Researcher: The target is a STAS domain-containing protein from Acetobacteraceae: MAEAVQGGSPLISLPQRLDTSAAAELKALLLEETGAAEGAVPLLDASEVDYVGGLCLQLLLASGLKVGPCSEKAAEAFALFGVQQQLLEAMDEKESRHDG

The starting antibody Fv, numbered sequentially along each chain, is: VH: QVQLTESGPGLVAPSQSLSITCTVSGFLLSLYAMHWVRQPPGKGLEWLVVIKFDDDKYYNSALKSRLSISKDNSKSQVFLKMNSLQTDDTAMYYCARNKVFDYWGQGTTLTVSS VL: DIELTQSPATLSVTPGDSVSLSCRASQSVDESLHWYQQKSHESPRLLIKYVKYLMSGIPSRFSGSGSGTDFTLSINSVETEDFGMYFCQQTYDGPTTFGGGTKLEIK

Modeller: All structures and binding changes here are computed predictions, not measurements.

Researcher: Does combining VH A33S, VH N98K and VL S32D leave binding unchanged?

Modeller: No, predicted binding goes up, making this the running best. VH S33 hydrogen-bonds to target Q16, which alanine only grazed. VH K98 keeps asparagine's packing against target E48, reaches Q16, and hydrogen-bonds to S13 and the L14 backbone. VL position 32 has no stable contact either way. The new bonds probably help, but the pose also shifts, and no single change can take the credit.

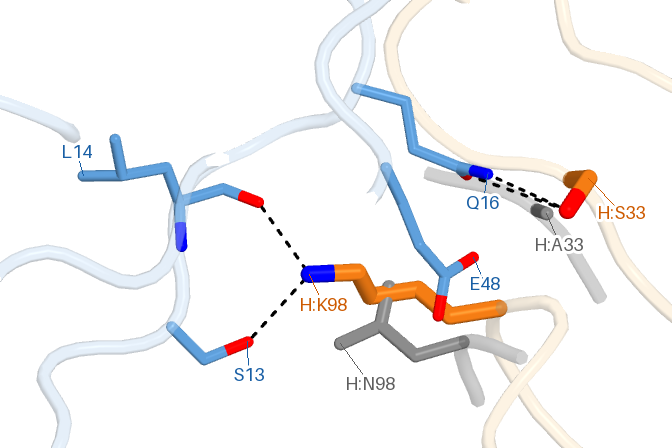
VH N98K and A33S, old side chains gray and new orange, with target S13, L14, Q16 and E48 in blue. These views use one predicted model apiece and draw its polar contacts as dashes; the text counts only contacts that most of the models share.

Researcher: Where does VH Y32I land relative to the running best?

Modeller: Far below it in predicted binding. Tyrosine rests against target P15 and E25 and hydrogen-bonds to E25; with isoleucine, the antibody cannot be placed reliably. A branched side chain may be a poor substitute for the flat ring.

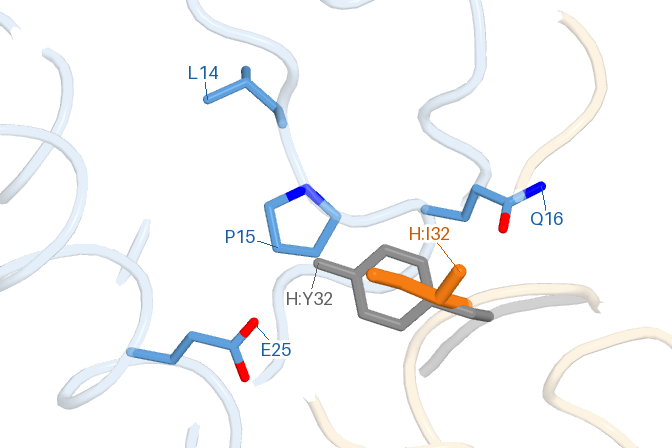
VH Y32I with target L14, P15, Q16 and E25.

Researcher: With VH Y32F, VL Y53L and VL S56G, which way does binding move, if at all?

Modeller: Sharply downward in the prediction, with no dependable pose. The changes remove the VH hydroxyl bonded to target E25, the VL ring against target L11, L43 and P69, and a serine skimming target E33. Their effects cannot be separated.

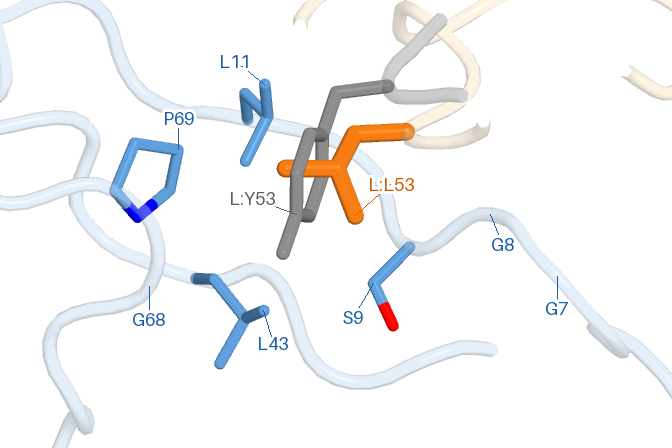
VL Y53L with target L11, L43 and P69.

Researcher: Is it true that VH F53W, VL K49Q and VL Y50K would leave binding unaffected?

Modeller: Yes, predicted binding is essentially unaffected, so the running best stays. VH W53 trades packing on target Q16 for a hydrogen bond to D50. VL Q49 replaces a salt bridge to target D45 with hydrogen bonds to D45 and S47, while VL K50 keeps target P69 but loses S47. Gains and losses may cancel.

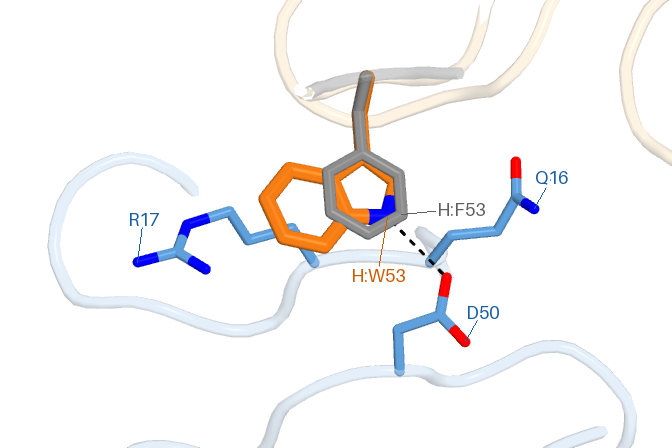
VH F53W with target Q16, R17 and D50.

Researcher: Does VH F53A leave binding unchanged?

Modeller: No, predicted binding drops steeply. Phenylalanine covers target Q16, R17 and D50, whereas alanine reaches only Q16. Hydrogen bonds from VH S33 to target Q16 and VH D102 to target S13 also go, suggesting that the ring supports the surrounding interface.

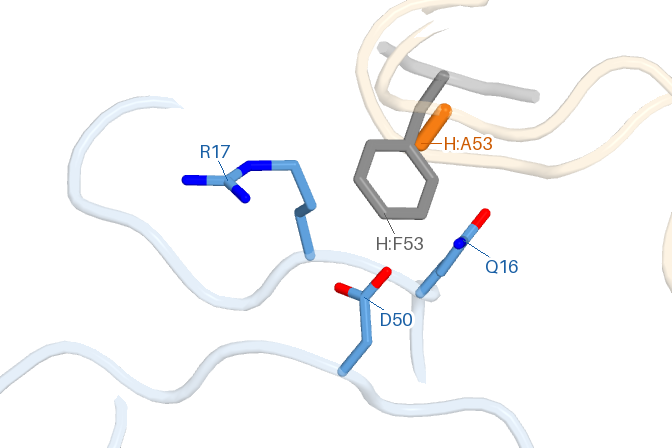
VH F53A with target Q16, R17 and D50.

Researcher: Where does VH Y32K land against the running best?

Modeller: Far below it in the prediction, without a trustworthy pose. Lysine could in principle pair with target E25, but charge apparently cannot replace tyrosine's fit against target P15.

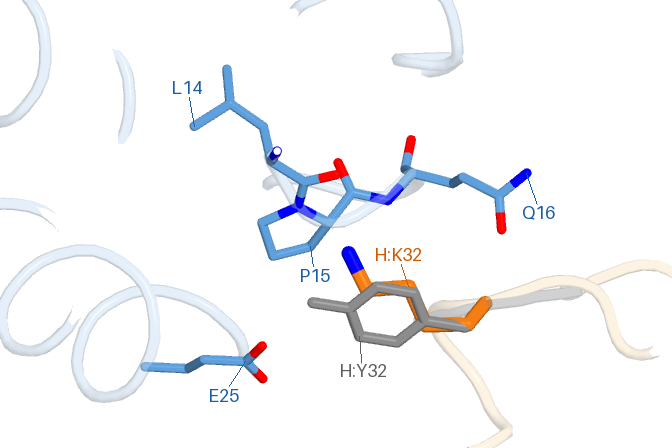
VH Y32K laid onto the earlier design's pose, with target L14, P15, Q16 and E25.

Researcher: For VH S33K, what is the direction of any shift in binding?

Modeller: Downward: modelled binding deteriorates. Lysine keeps the backbone hydrogen bond to target Q16 and adds a salt bridge to D50, but loses serine's side-chain bond to Q16. A small polar group seems to fit better here.

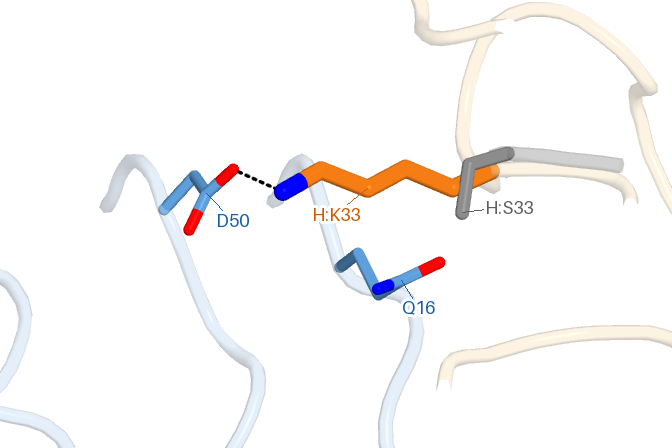
VH S33K with target Q16 and D50.

Researcher: Is it true that VH S30I, L31V and S33L would leave binding unaffected?

Modeller: No, predicted binding would fall greatly, and no reliable pose emerges. Beforehand, VH S30 only brushes target R17, VH L31 lies against target R17 and A22, and VH S33 bonds to target Q16. Shortening the leucine or losing the latter serine's hydroxyl could each hurt, but this step isolates neither.

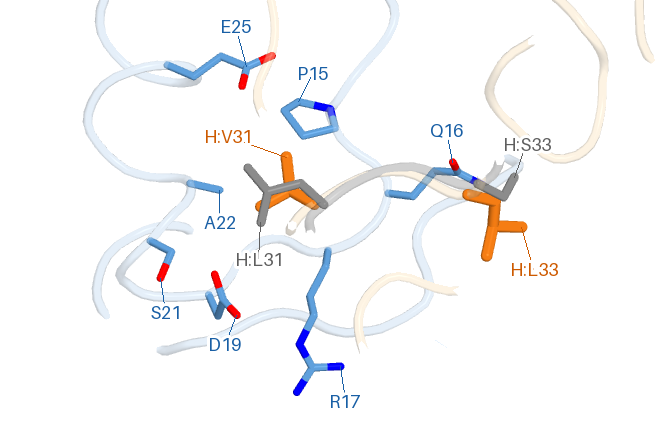
VH L31V and S33L with target P15, Q16, R17, A22 and E25.

Researcher: Does VH L28S leave binding unchanged?

Modeller: No, predicted binding goes up, and this becomes the running best. Leucine scarcely reaches target S21; serine hydrogen-bonds to target E25 through both backbone and side chain. VH L31 gains packing on target P15 and E25, although VH Y32 lets go of that glutamate. A hydroxyl plausibly suits the carboxylate better than a hydrocarbon does.

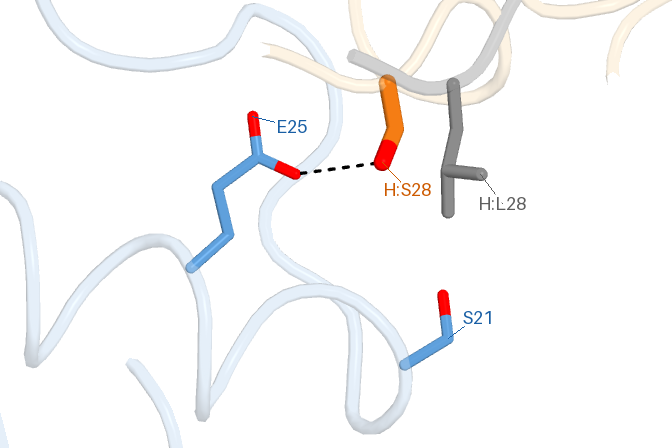
VH L28S with target S21 and E25.

Researcher: Where does the variant with VH L31H, F53H and K98R land?

Modeller: Below the running best in predicted binding. VH H31 exchanges much of leucine's packing for hydrogen bonds to target S21 and E25, and VH H53 bonds to target D50. VH R98 gains a salt bridge to target E48, but it and VH D102 lose their bonds to target S13, and VH S28 releases target E25. The new polar contacts apparently do not repay those losses.

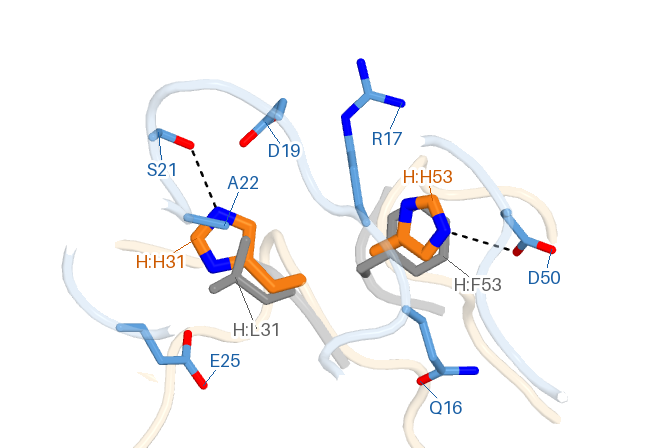
VH L31H and F53H with target Q16, R17, S21, E25 and D50.

Researcher: For VH F27W, which way does binding move, if at all?

Modeller: Steeply downward, as modelled. Either ring makes only glancing contact with target E25, and VH L31 loses its packing on target P15. The contacts do not explain so large a drop.

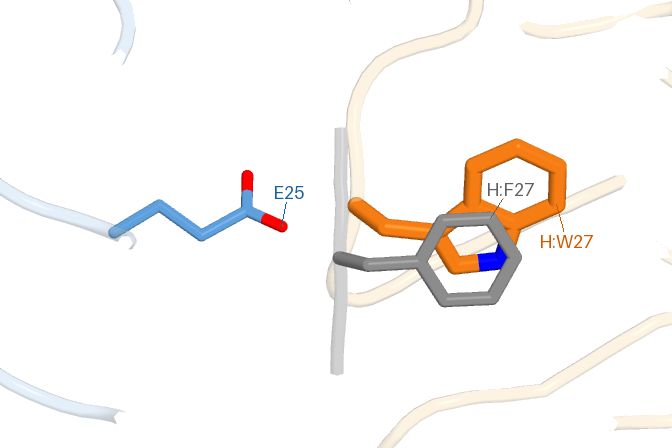
VH F27W with target E25.

Researcher: Is it true that VH F53Y, VL Y50G and VL L54H would leave binding unaffected?

Modeller: No, predicted binding would rise, and all three enter the running best. VH Y53 keeps the ring's packing and adds a hydrogen bond to target D50. VL H54 bonds to the backbone of target G7 and L11, where leucine made little contact. Together these seem to outweigh losing VL Y50's packing on target S47 and P69.

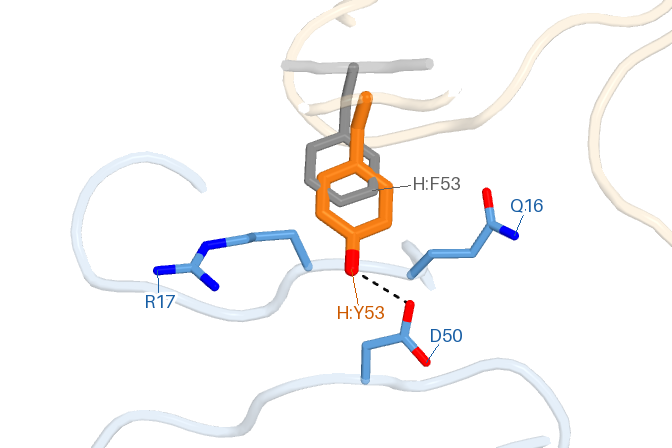
VH F53Y with target Q16, R17 and D50.

Researcher: Does VH K52R leave binding unchanged?

Modeller: Yes, predicted binding is about the same, so lysine stays. Arginine turns a marginal contact with target D50 into a salt bridge, whose benefit may be offset by the cost of shedding water.

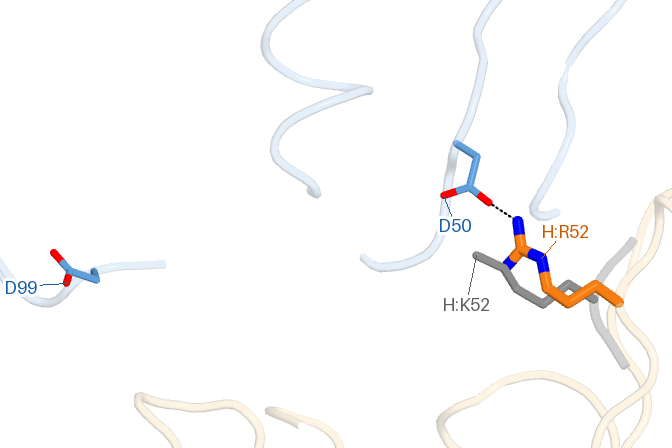
VH K52R with target D50 and D99.

Researcher: Where does the combination of VH Y53W, VH K98I and VL D32W land?

Modeller: Far below the running best in the prediction, with no credible pose. Isoleucine cannot reproduce lysine's hydrogen bonds to target S13 and L14. That is a plausible cause, since VH W53 was tolerated in an earlier combination and VL D32 has no lasting contact, but either tryptophan could contribute.

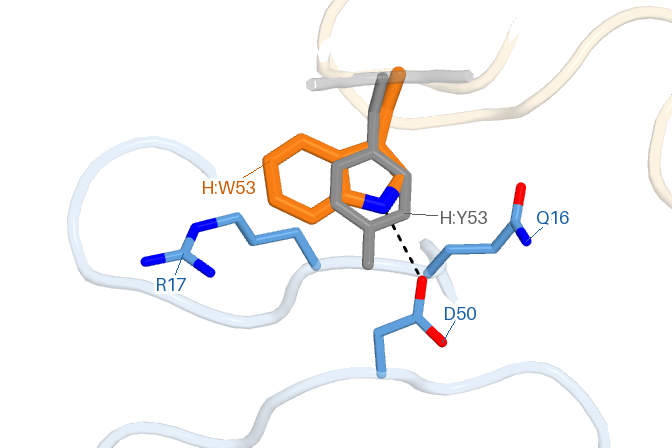
VH Y53W with target Q16, R17 and D50.

Researcher: For VH Y32R, what is the direction of any shift?

Modeller: Downward: predicted binding deteriorates greatly. Tyrosine now lies against target L14 and P15. Arginine keeps P15, bonds to the target's S13 backbone and pairs with E25, but loses L14, while VL H54 loses target G7. Again, charge seems no substitute for the ring.

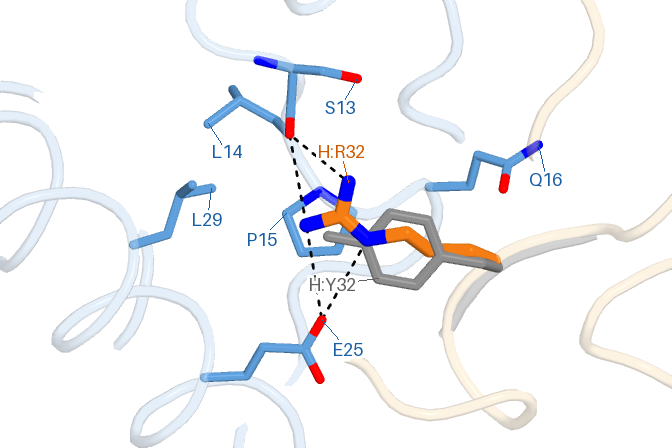
VH Y32R with target S13, L14, P15 and E25.

Researcher: Is it true that VL D30G would leave binding unaffected?

Modeller: Yes, essentially unaffected in the prediction, and it is not kept. Neither residue engages the target consistently. A salt bridge appears between VH K52 and target D50, without evident benefit.

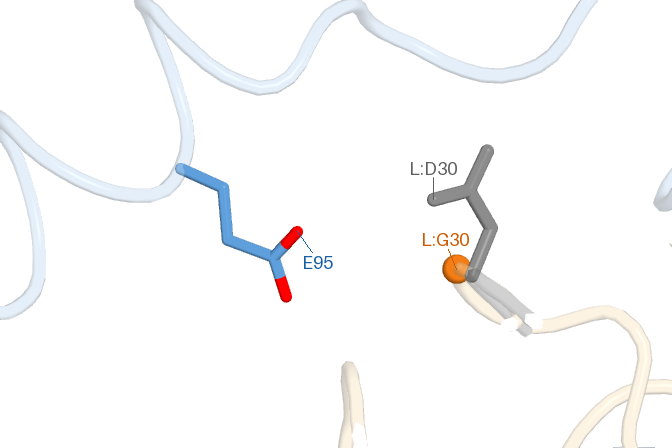
VL D30G with target E95.

Researcher: Does combining VH Y58S, VH K98R and VL H54L leave binding unchanged?

Modeller: No, predicted binding goes down. VH R98 gains a salt bridge to target E48 but loses the S13 hydrogen bond and Q16 packing. VL L54 touches target G8 instead of bonding to G7 and L11, and neighbouring VL packing on target L11 and L43 disappears. VH position 58 has no stable contact either way, so the other changes are likelier causes.

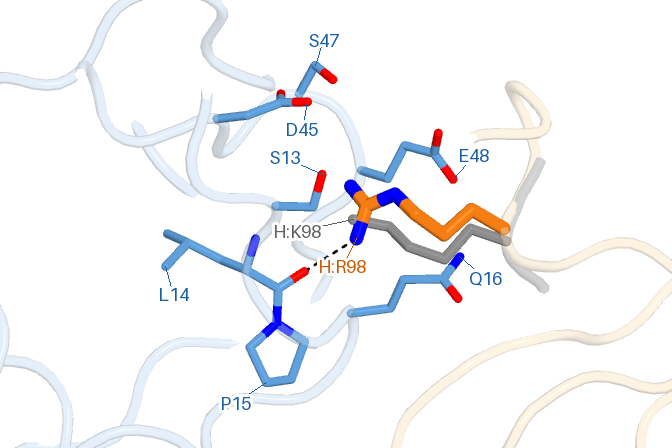
VH K98R with target S13, L14, Q16 and E48.

Researcher: Which design is best overall?

Modeller: The one carrying VH L28S, A33S, F53Y and N98K with VL S32D, Y50G and L54H. Its interface is confidently modelled, and its predicted binding is far better than the start's.

Its sequence is: VH: QVQLTESGPGLVAPSQSLSITCTVSGFSLSLYSMHWVRQPPGKGLEWLVVIKYDDDKYYNSALKSRLSISKDNSKSQVFLKMNSLQTDDTAMYYCARKKVFDYWGQGTTLTVSS VL: DIELTQSPATLSVTPGDSVSLSCRASQSVDEDLHWYQQKSHESPRLLIKGVKYHMSGIPSRFSGSGSGTDFTLSINSVETEDFGMYFCQQTYDGPTTFGGGTKLEIK

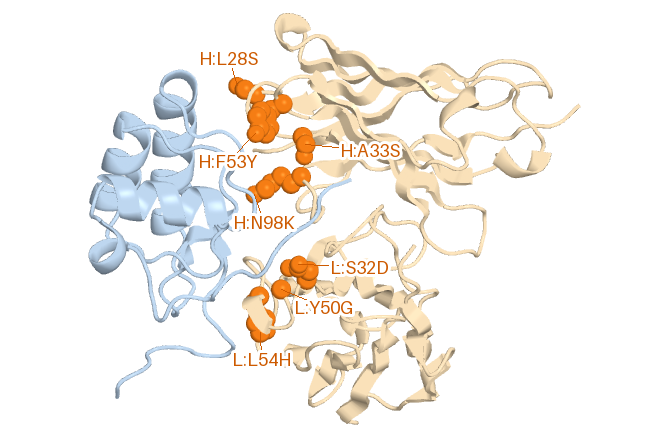
The final complex, target pale blue and binder pale orange, with side chains that differ from the start as orange spheres.

Researcher: What does this target want from a binder?

Modeller: The predictions favor close packing and well-placed hydrogen bonds along target S13 to R17. In VH, that means small hydroxyl side chains at 28 and 33 for target E25 and Q16, leucine at 31, and tyrosine at 32 against target L14 and P15. They also favor an aromatic at VH 53, tyrosine in the best design, over target Q16, R17 and D50, and lysine at VH 98 reaching target S13 and L14.

In VL, the favored design has K49 pairing with target D45 and E48, Y53 covering target L11, L43 and P69, and H54 bonding to the target backbone, though none of these is tested alone.

The predictions argue against replacing VH Y32, stripping the ring from VH 53, or enlarging VH F27 or S33. Extra salt bridges to target E25, E48 or D50 bring no clear predicted gain, and variants that trade existing packing or hydrogen bonds for them fare worse.